Nanobody side chains at the surface of a GIY-YIG domain

An exposed beta strand offers backbone groups that need hydrogen-bond partners, while the aromatic and acidic side chains around it call for a mix of greasy and polar neighbours. That was the problem facing a nanobody designed against a GIY-YIG domain-containing protein from Pseudomonadota. The structures and effects on binding described here were a prediction model's estimates, presumably sensible but never measured.

Target sequence: MAFWTYMLKCADGHFYVGHSDNLEARVAAHQSGTIGGYTHCRRPVVLVWSEYFSKREEAIAAERQIKGWSRAKKRALIDGDWGLISRLARSRS

Starting nanobody: QVQLQESGGGLVQAGGSLRLSCAASGSIFSLLNMGWYRQAPGKEREFVAAITVTGNTRYADSVKGRFTISRDNAKNTVYLQMNSLKPEDTAVYYCAVFSVLSERFDYWGQGTQVTVSS

Backbone model:
Amino acid sequence: MAFWTYMLKCADGHFYVGHSDNLEARVAAHQSGTIGGYTHCRRPVVLVWSEYFSKREEAIAAERQIKGWSRAKKRALIDGDWGLISRLARSRS
Amino acid sequence: QVQLQESGGGLVQAGGSLRLSCAASGSIFSLLNMGWYRQAPGKEREFVAAITVTGNTRYADSVKGRFTISRDNAKNTVYLQMNSLKPEDTAVYYCAVFSVLSERFDYWGQGTQVTVSS
């Protein structure tokens, strides 16, 4: 079973983080405005990052983790600067 | 579990080209965040290129303009097109998958040797 953590860039430039078991349907729902809340009034939204997980709990944990990140760290994730993220993780452990 | 297999390495003369492939199996491929790294004898493994699910790419300065990373989701494969090869590009090349949960590359291939002769 597949689960996904994803990040959307909103029209105001801020990032939204979520999880889903059907990434394509969830992104489409955000874009069409059928999901209320944060993204509804900030459309159009663009999928800028996602990651697959085999367990829902992992996707939820990743979502919670990324929501706590700075904008700079989220941008590094989006841009593929993952070596920096890895180096910082090794420092904290 | 993700399994990665690199291929396409070999011996090539300076100025030549190679295309490396990294095939992924054991999970749903289509949207993996992947990169290429290389390690020369006696040196630390170094970043070469990355491609995100959304198609953003990033390159090490030493390869920018010569190497191109791409992917084919239908074939579950990431490619590294290497042009204008130099002897300093000689290394074992690895593909890897980044995981945000661990904040590191959790899955690595076994590597493919690229040797560039002068």

Numbering runs sequentially along each chain, without an antibody scheme. Residues belong to the nanobody unless marked as the target's.

The first variant was V53→I/S99→R/E103→G/Y107→W. In CDR2, V53 had only grazed target S50. In CDR3, S99 had hydrogen-bonded to target E51, E103 had engaged target Q65, W69, K73 and I85, and Y107 had lacked a steady partner. The predicted effect was positive, and this became the current lead. The pose shifted, with I53 lying against target L47, V48 and W49, and W107 against target Y52. R99 formed a salt bridge with target E51 and bonded to the backbone of target Y52. Together these gains apparently outweighed the loss of the glutamate's contacts.

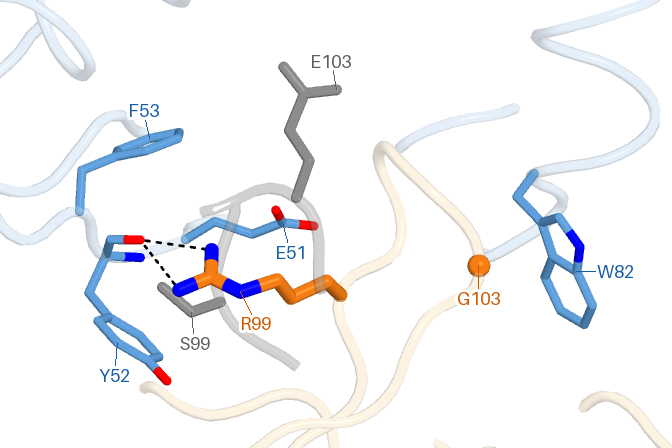
E103→G and S99→R near target E51, Y52, F53 and W82, with the old binder laid onto the new pose (old side chains gray, new ones orange, target residues blue). Dashes in these pictures mark polar contacts in a single prediction; the text follows the consensus of the predictions, so the two can differ.

T52→V/T54→L/G103→R replaced a threonine brushing target I78 to G80, another resting on target V48, and a glycine near target W82. Its predicted effect was negative. R103 reached target W82 and S86, but N33 and N56 lost their bonds to the target backbone, which may have cost more.

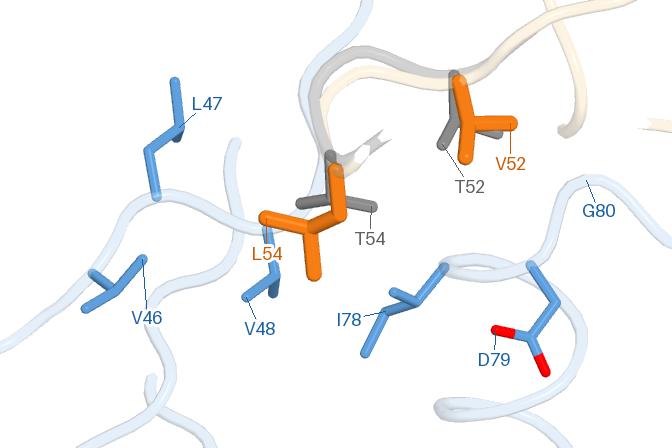
T54→L and T52→V beside target V46 to V48 and I78 to G80.

D106→L removed a CDR3 aspartate that had hydrogen-bonded to target Y52. The swap had a positive predicted effect and was kept. L106 found no steady partner, although R99 now lay against target F53. Shedding a negative charge near an acidic patch may have helped, but the contacts gave no clear explanation.

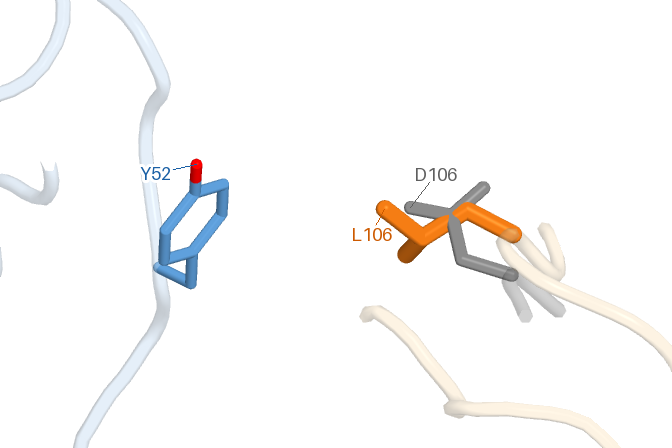
D106→L beside target Y52.

In S102→T/G103→Q/W107→Y, the first two residues had skimmed target W82 and the tryptophan had covered target Y52. The predicted effect came out negative. Y107 kept that contact, and Q103, F47, A50 and R58 gathered around target W82. However, L101 lost its packing against target W49, E51 and L77, plausibly a poor trade.

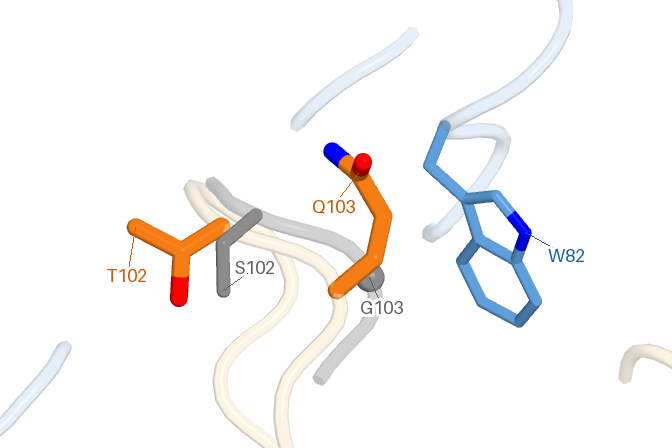
G103→Q and S102→T near target W82.

R58→N changed a CDR2 arginine that lay against target G80 and formed a salt bridge with target D81. The predicted effect was neutral, so R58 stayed. N58 hydrogen-bonded to the backbone of target D79 and G80, apparently making up for the lost charge pair.

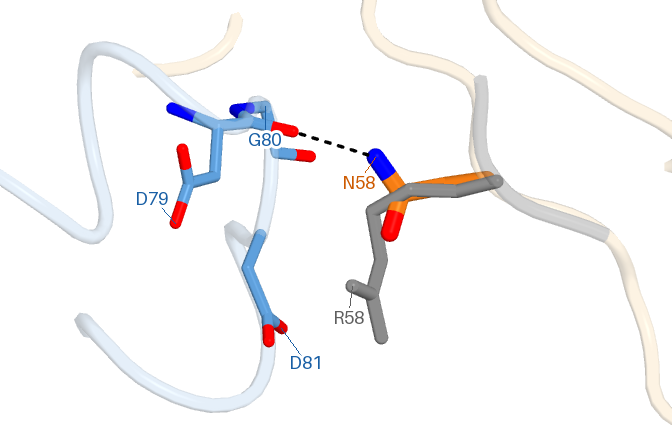
R58→N beside target D79, G80 and D81.

Next came I28→E/T54→I/F98→I. I28 in CDR1 had touched target W4, T54 had touched target V48, and F98 in CDR3 had scarcely reached target E51 and G80. With a positive predicted effect, this variant became the current lead. E28 and I54 kept the same partners, while I98, A50 and framework residue F47 closed around target W82. Better burial of that indole ring was a likely reason, though no swap was tested alone.

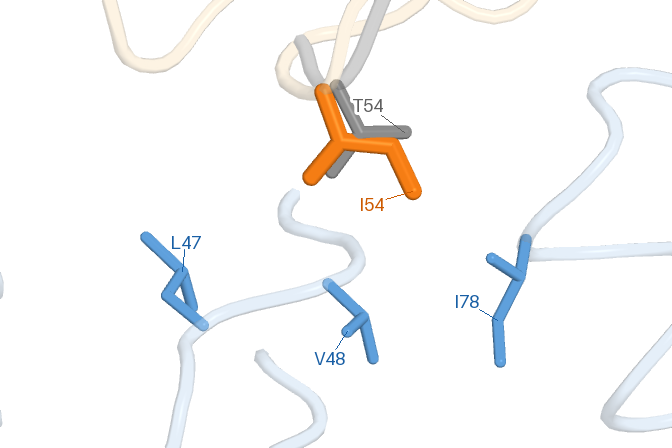
T54→I near target L47, V48 and I78.

L31→Q/L32→F/R58→D altered two CDR1 leucines on target W4, the first also touching target L23, along with the arginine paired with target D81. Here the predicted effect was negative. Q31 kept its contacts and F32 added target Y52, but the salt bridge disappeared, and A50, N56 and L101 lost contacts too. Aspartate may have been repelled by the target's acidic loop.

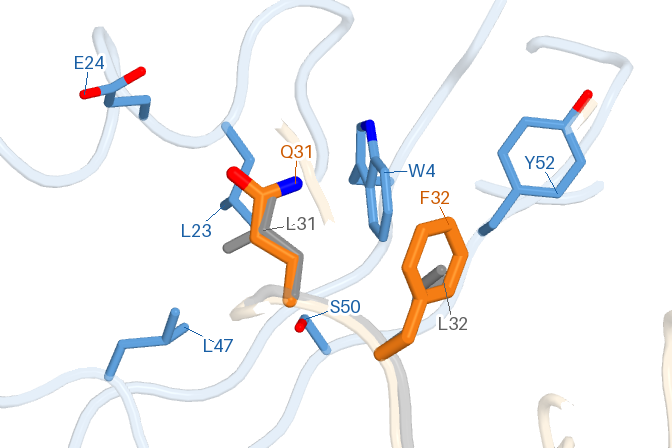
L31→Q and L32→F among target W4, L23, E24, L47, S50 and Y52.

R58→Y put an aromatic ring in place of that same partner of target D81. The swap was negative in its predicted effect. Y58 rested only on target G80, suggesting that packing could not replace the polar bonds made by arginine or asparagine.

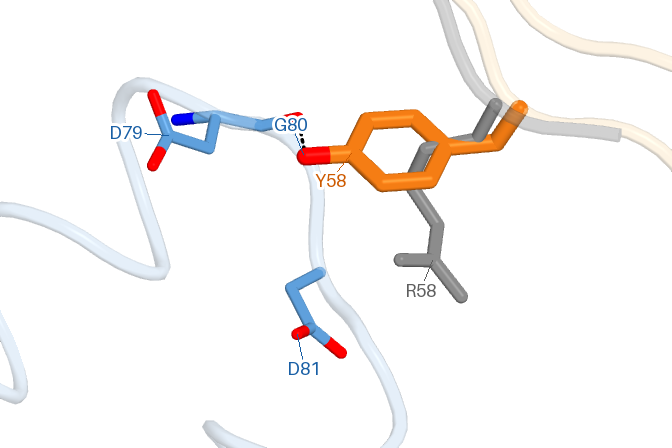
R58→Y beside target D79, G80 and D81.

N33→S/T52→I/N56→D/L101→I touched all three CDRs. N33 had bonded to the backbone of target S50, and N56 to target I78 and D79, with T52 loosely alongside. L101 had sat among target W49, E51, I66, W69 and L77. The predicted effect was strongly negative, and the nanobody could not be placed reliably. Disturbing two hydrogen-bonding residues and a hydrophobic anchor at once may have been too much.

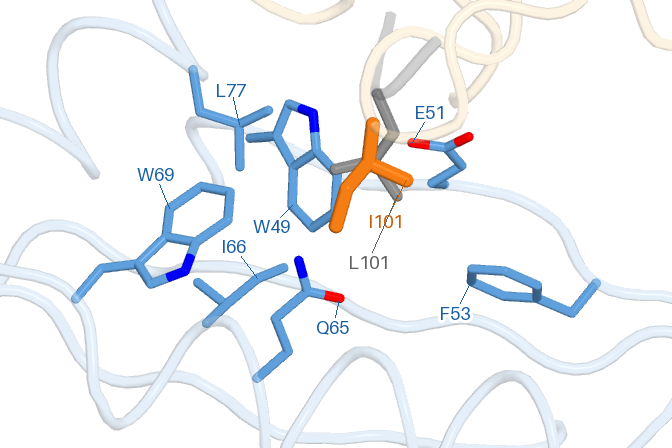
L101→I with target W49, E51, F53, Q65, I66, W69 and L77.

E28→T/R58→N/I98→Y changed residues facing target W4, D81 and W82, respectively. The prediction showed essentially no change, and the current lead stood. T28 stayed on target W4, and N58 again bonded to the target's loop backbone. Packing around target W82 loosened without an evident net penalty, so that cluster seemed dispensable in this setting.

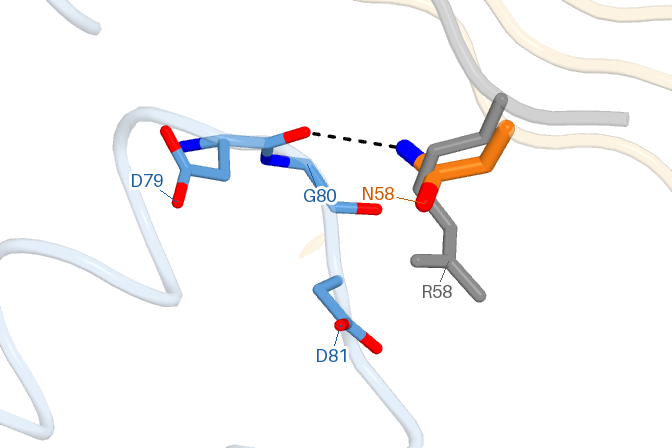
R58→N with target D79, G80 and D81.

In I53→T/R58→N/L101→F/S102→D, the old residues had respectively covered target L47 to W49, paired with target D81, filled the pocket by target I66, and grazed target W82. A negative predicted effect followed. F101 left target W49 and L77 for target F53, A62 and Q65, and R99 lost its salt bridge. The other new side chains made little contact. The ring may have fitted the pocket poorly, though its share of the loss was not isolated.

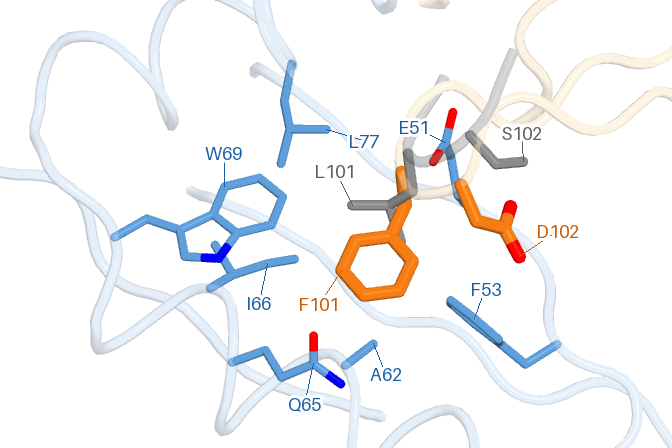
L101→F and S102→D near target E51, F53, A62, Q65, I66, W69 and L77.

L32→V/L101→I/G103→L replaced a leucine on target W4, the pocket leucine, and the glycine near target W82. The predicted effect was large and negative. V32 kept its partner, but I101 lost target L77, L103 merely brushed target L84 and L88, and the shifted pose broke the bonds from N33 and N56 to the target backbone. Branching near the backbone at 101, or bulk at 103, may have displaced the loop.

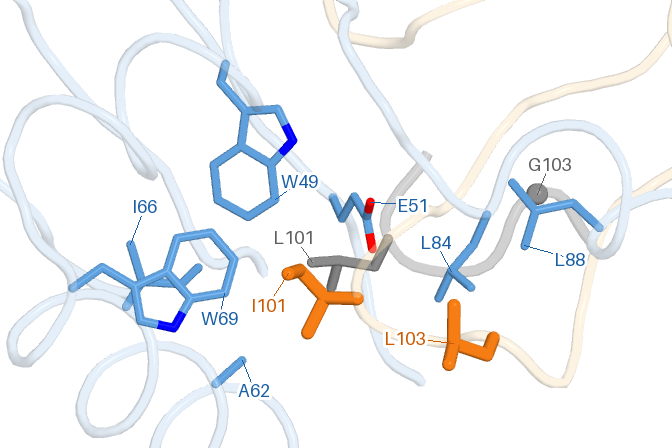
L101→I and G103→L near target W49, E51, A62, I66, W69, L84 and L88.

E28→I/L31→Y/I53→S exchanged two residues on target W4 and the isoleucine over target L47 to W49. Its predicted effect was neutral, and it was not kept. I28 added target Y52 and Y31 added target E24 and L47, perhaps offsetting the packing lost at 53 and a lost bond between N56 and target D79.

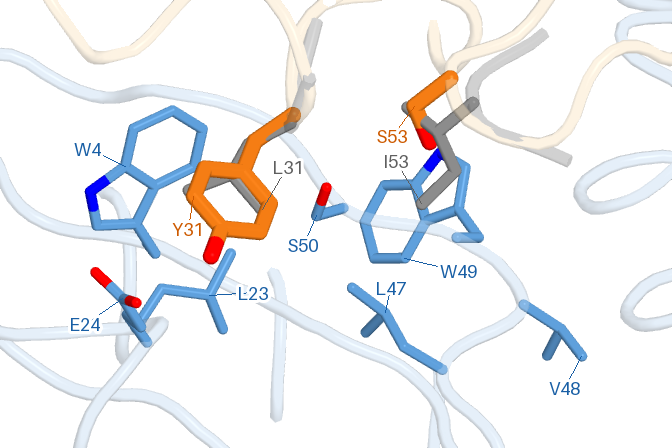
L31→Y and I53→S among target W4, L23, E24 and L47 to S50.

I53→V shortened that same isoleucine on the target strand, restoring the starting residue. The predicted effect was negligible, and I53 stayed. Valine only skimmed target L47 and S50, implying that the extra packing of isoleucine contributed little.

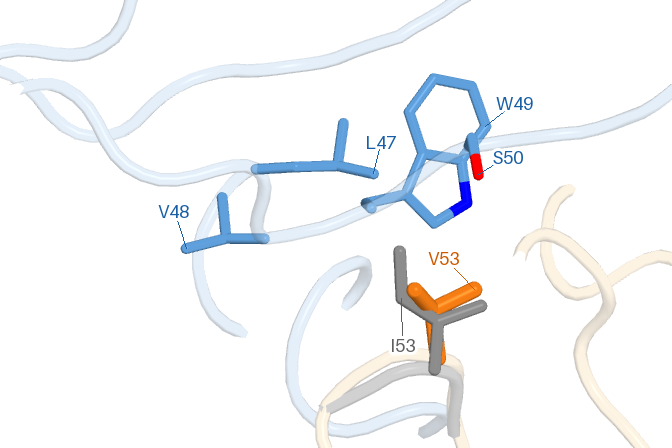
I53→V beside target L47 to S50.

I54→L/R58→F/R99→Y/G103→H replaced the residue on target V48, the arginines paired with target D81 and E51, and the glycine near target W82. The predicted effect proved sharply negative. L54 kept its partner, while F58 met target W82, Y99 target E51 and Y52, and H103 target L84. This packing probably could not repay the loss of both salt bridges and the hydrogen bonds of N56.

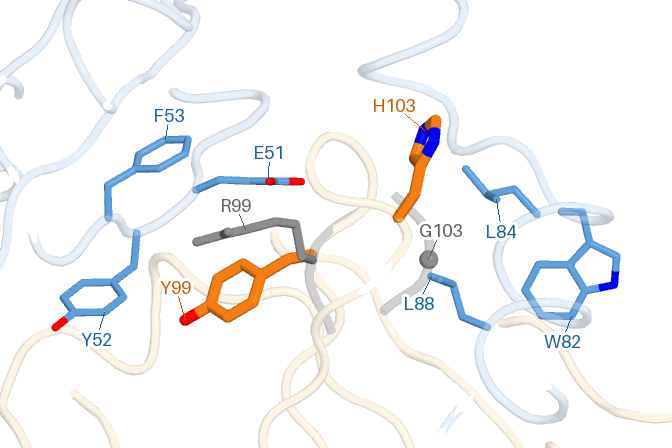
R99→Y and G103→H near target E51, Y52, F53, W82, L84 and L88.

I53→Y placed a tyrosine where isoleucine had covered target L47 to W49. This single swap had a strongly negative predicted effect. Y53 still touched target L47 and V48, but no longer target W49. Since valine had given up that contact harmlessly, the ring's bulk was the likelier cause.

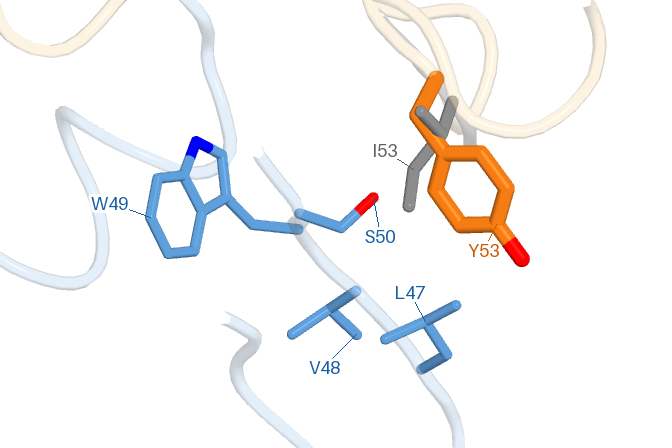
I53→Y beside target L47 to S50.

The best design overall carried I28→E/V53→I/T54→I/F98→I/S99→R/E103→G/D106→L/Y107→W. Its predicted effect relative to the start was strongly positive, and its interface was modelled with confidence.

Final nanobody: QVQLQESGGGLVQAGGSLRLSCAASGSEFSLLNMGWYRQAPGKEREFVAAITIIGNTRYADSVKGRFTISRDNAKNTVYLQMNSLKPEDTAVYYCAVIRVLSGRFLWWGQGTQVTVSS

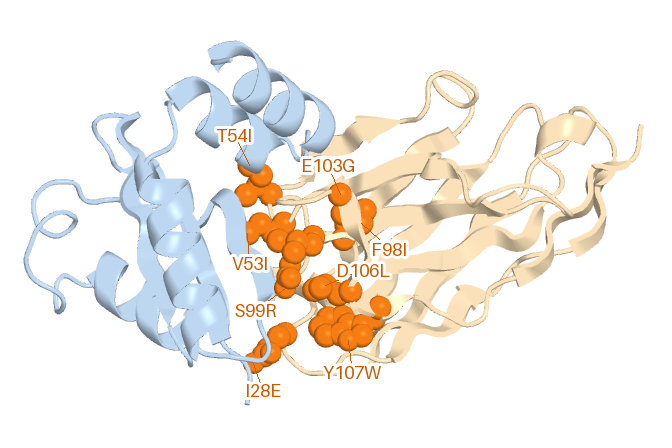
The final complex, with the target pale blue, the nanobody pale orange, and side chains that differ from the start as orange spheres.

The predictions favored a nanobody that hydrogen-bonded along target S50 to Y52 through L31, N33 and CDR3, and held target I78 and D79 through N56. They favored leucine at 101 in the hydrophobic pocket, arginine at 99 opposite target E51, and arginine or asparagine at 58 by the acidic loop. Nonpolar side chains covered the exposed rings: L31 and L32 on target W4, F47, A50 and I98 on target W82, and L106 and W107 on target Y52. Position 53 suited isoleucine or valine, and 28 appeared tolerant. The clearest swaps to avoid were tyrosine at 53 or 58 and a return to aspartate at 106. Combined swaps argued, less certainly, against acid at 58, larger residues in place of G103, and reshaping L101.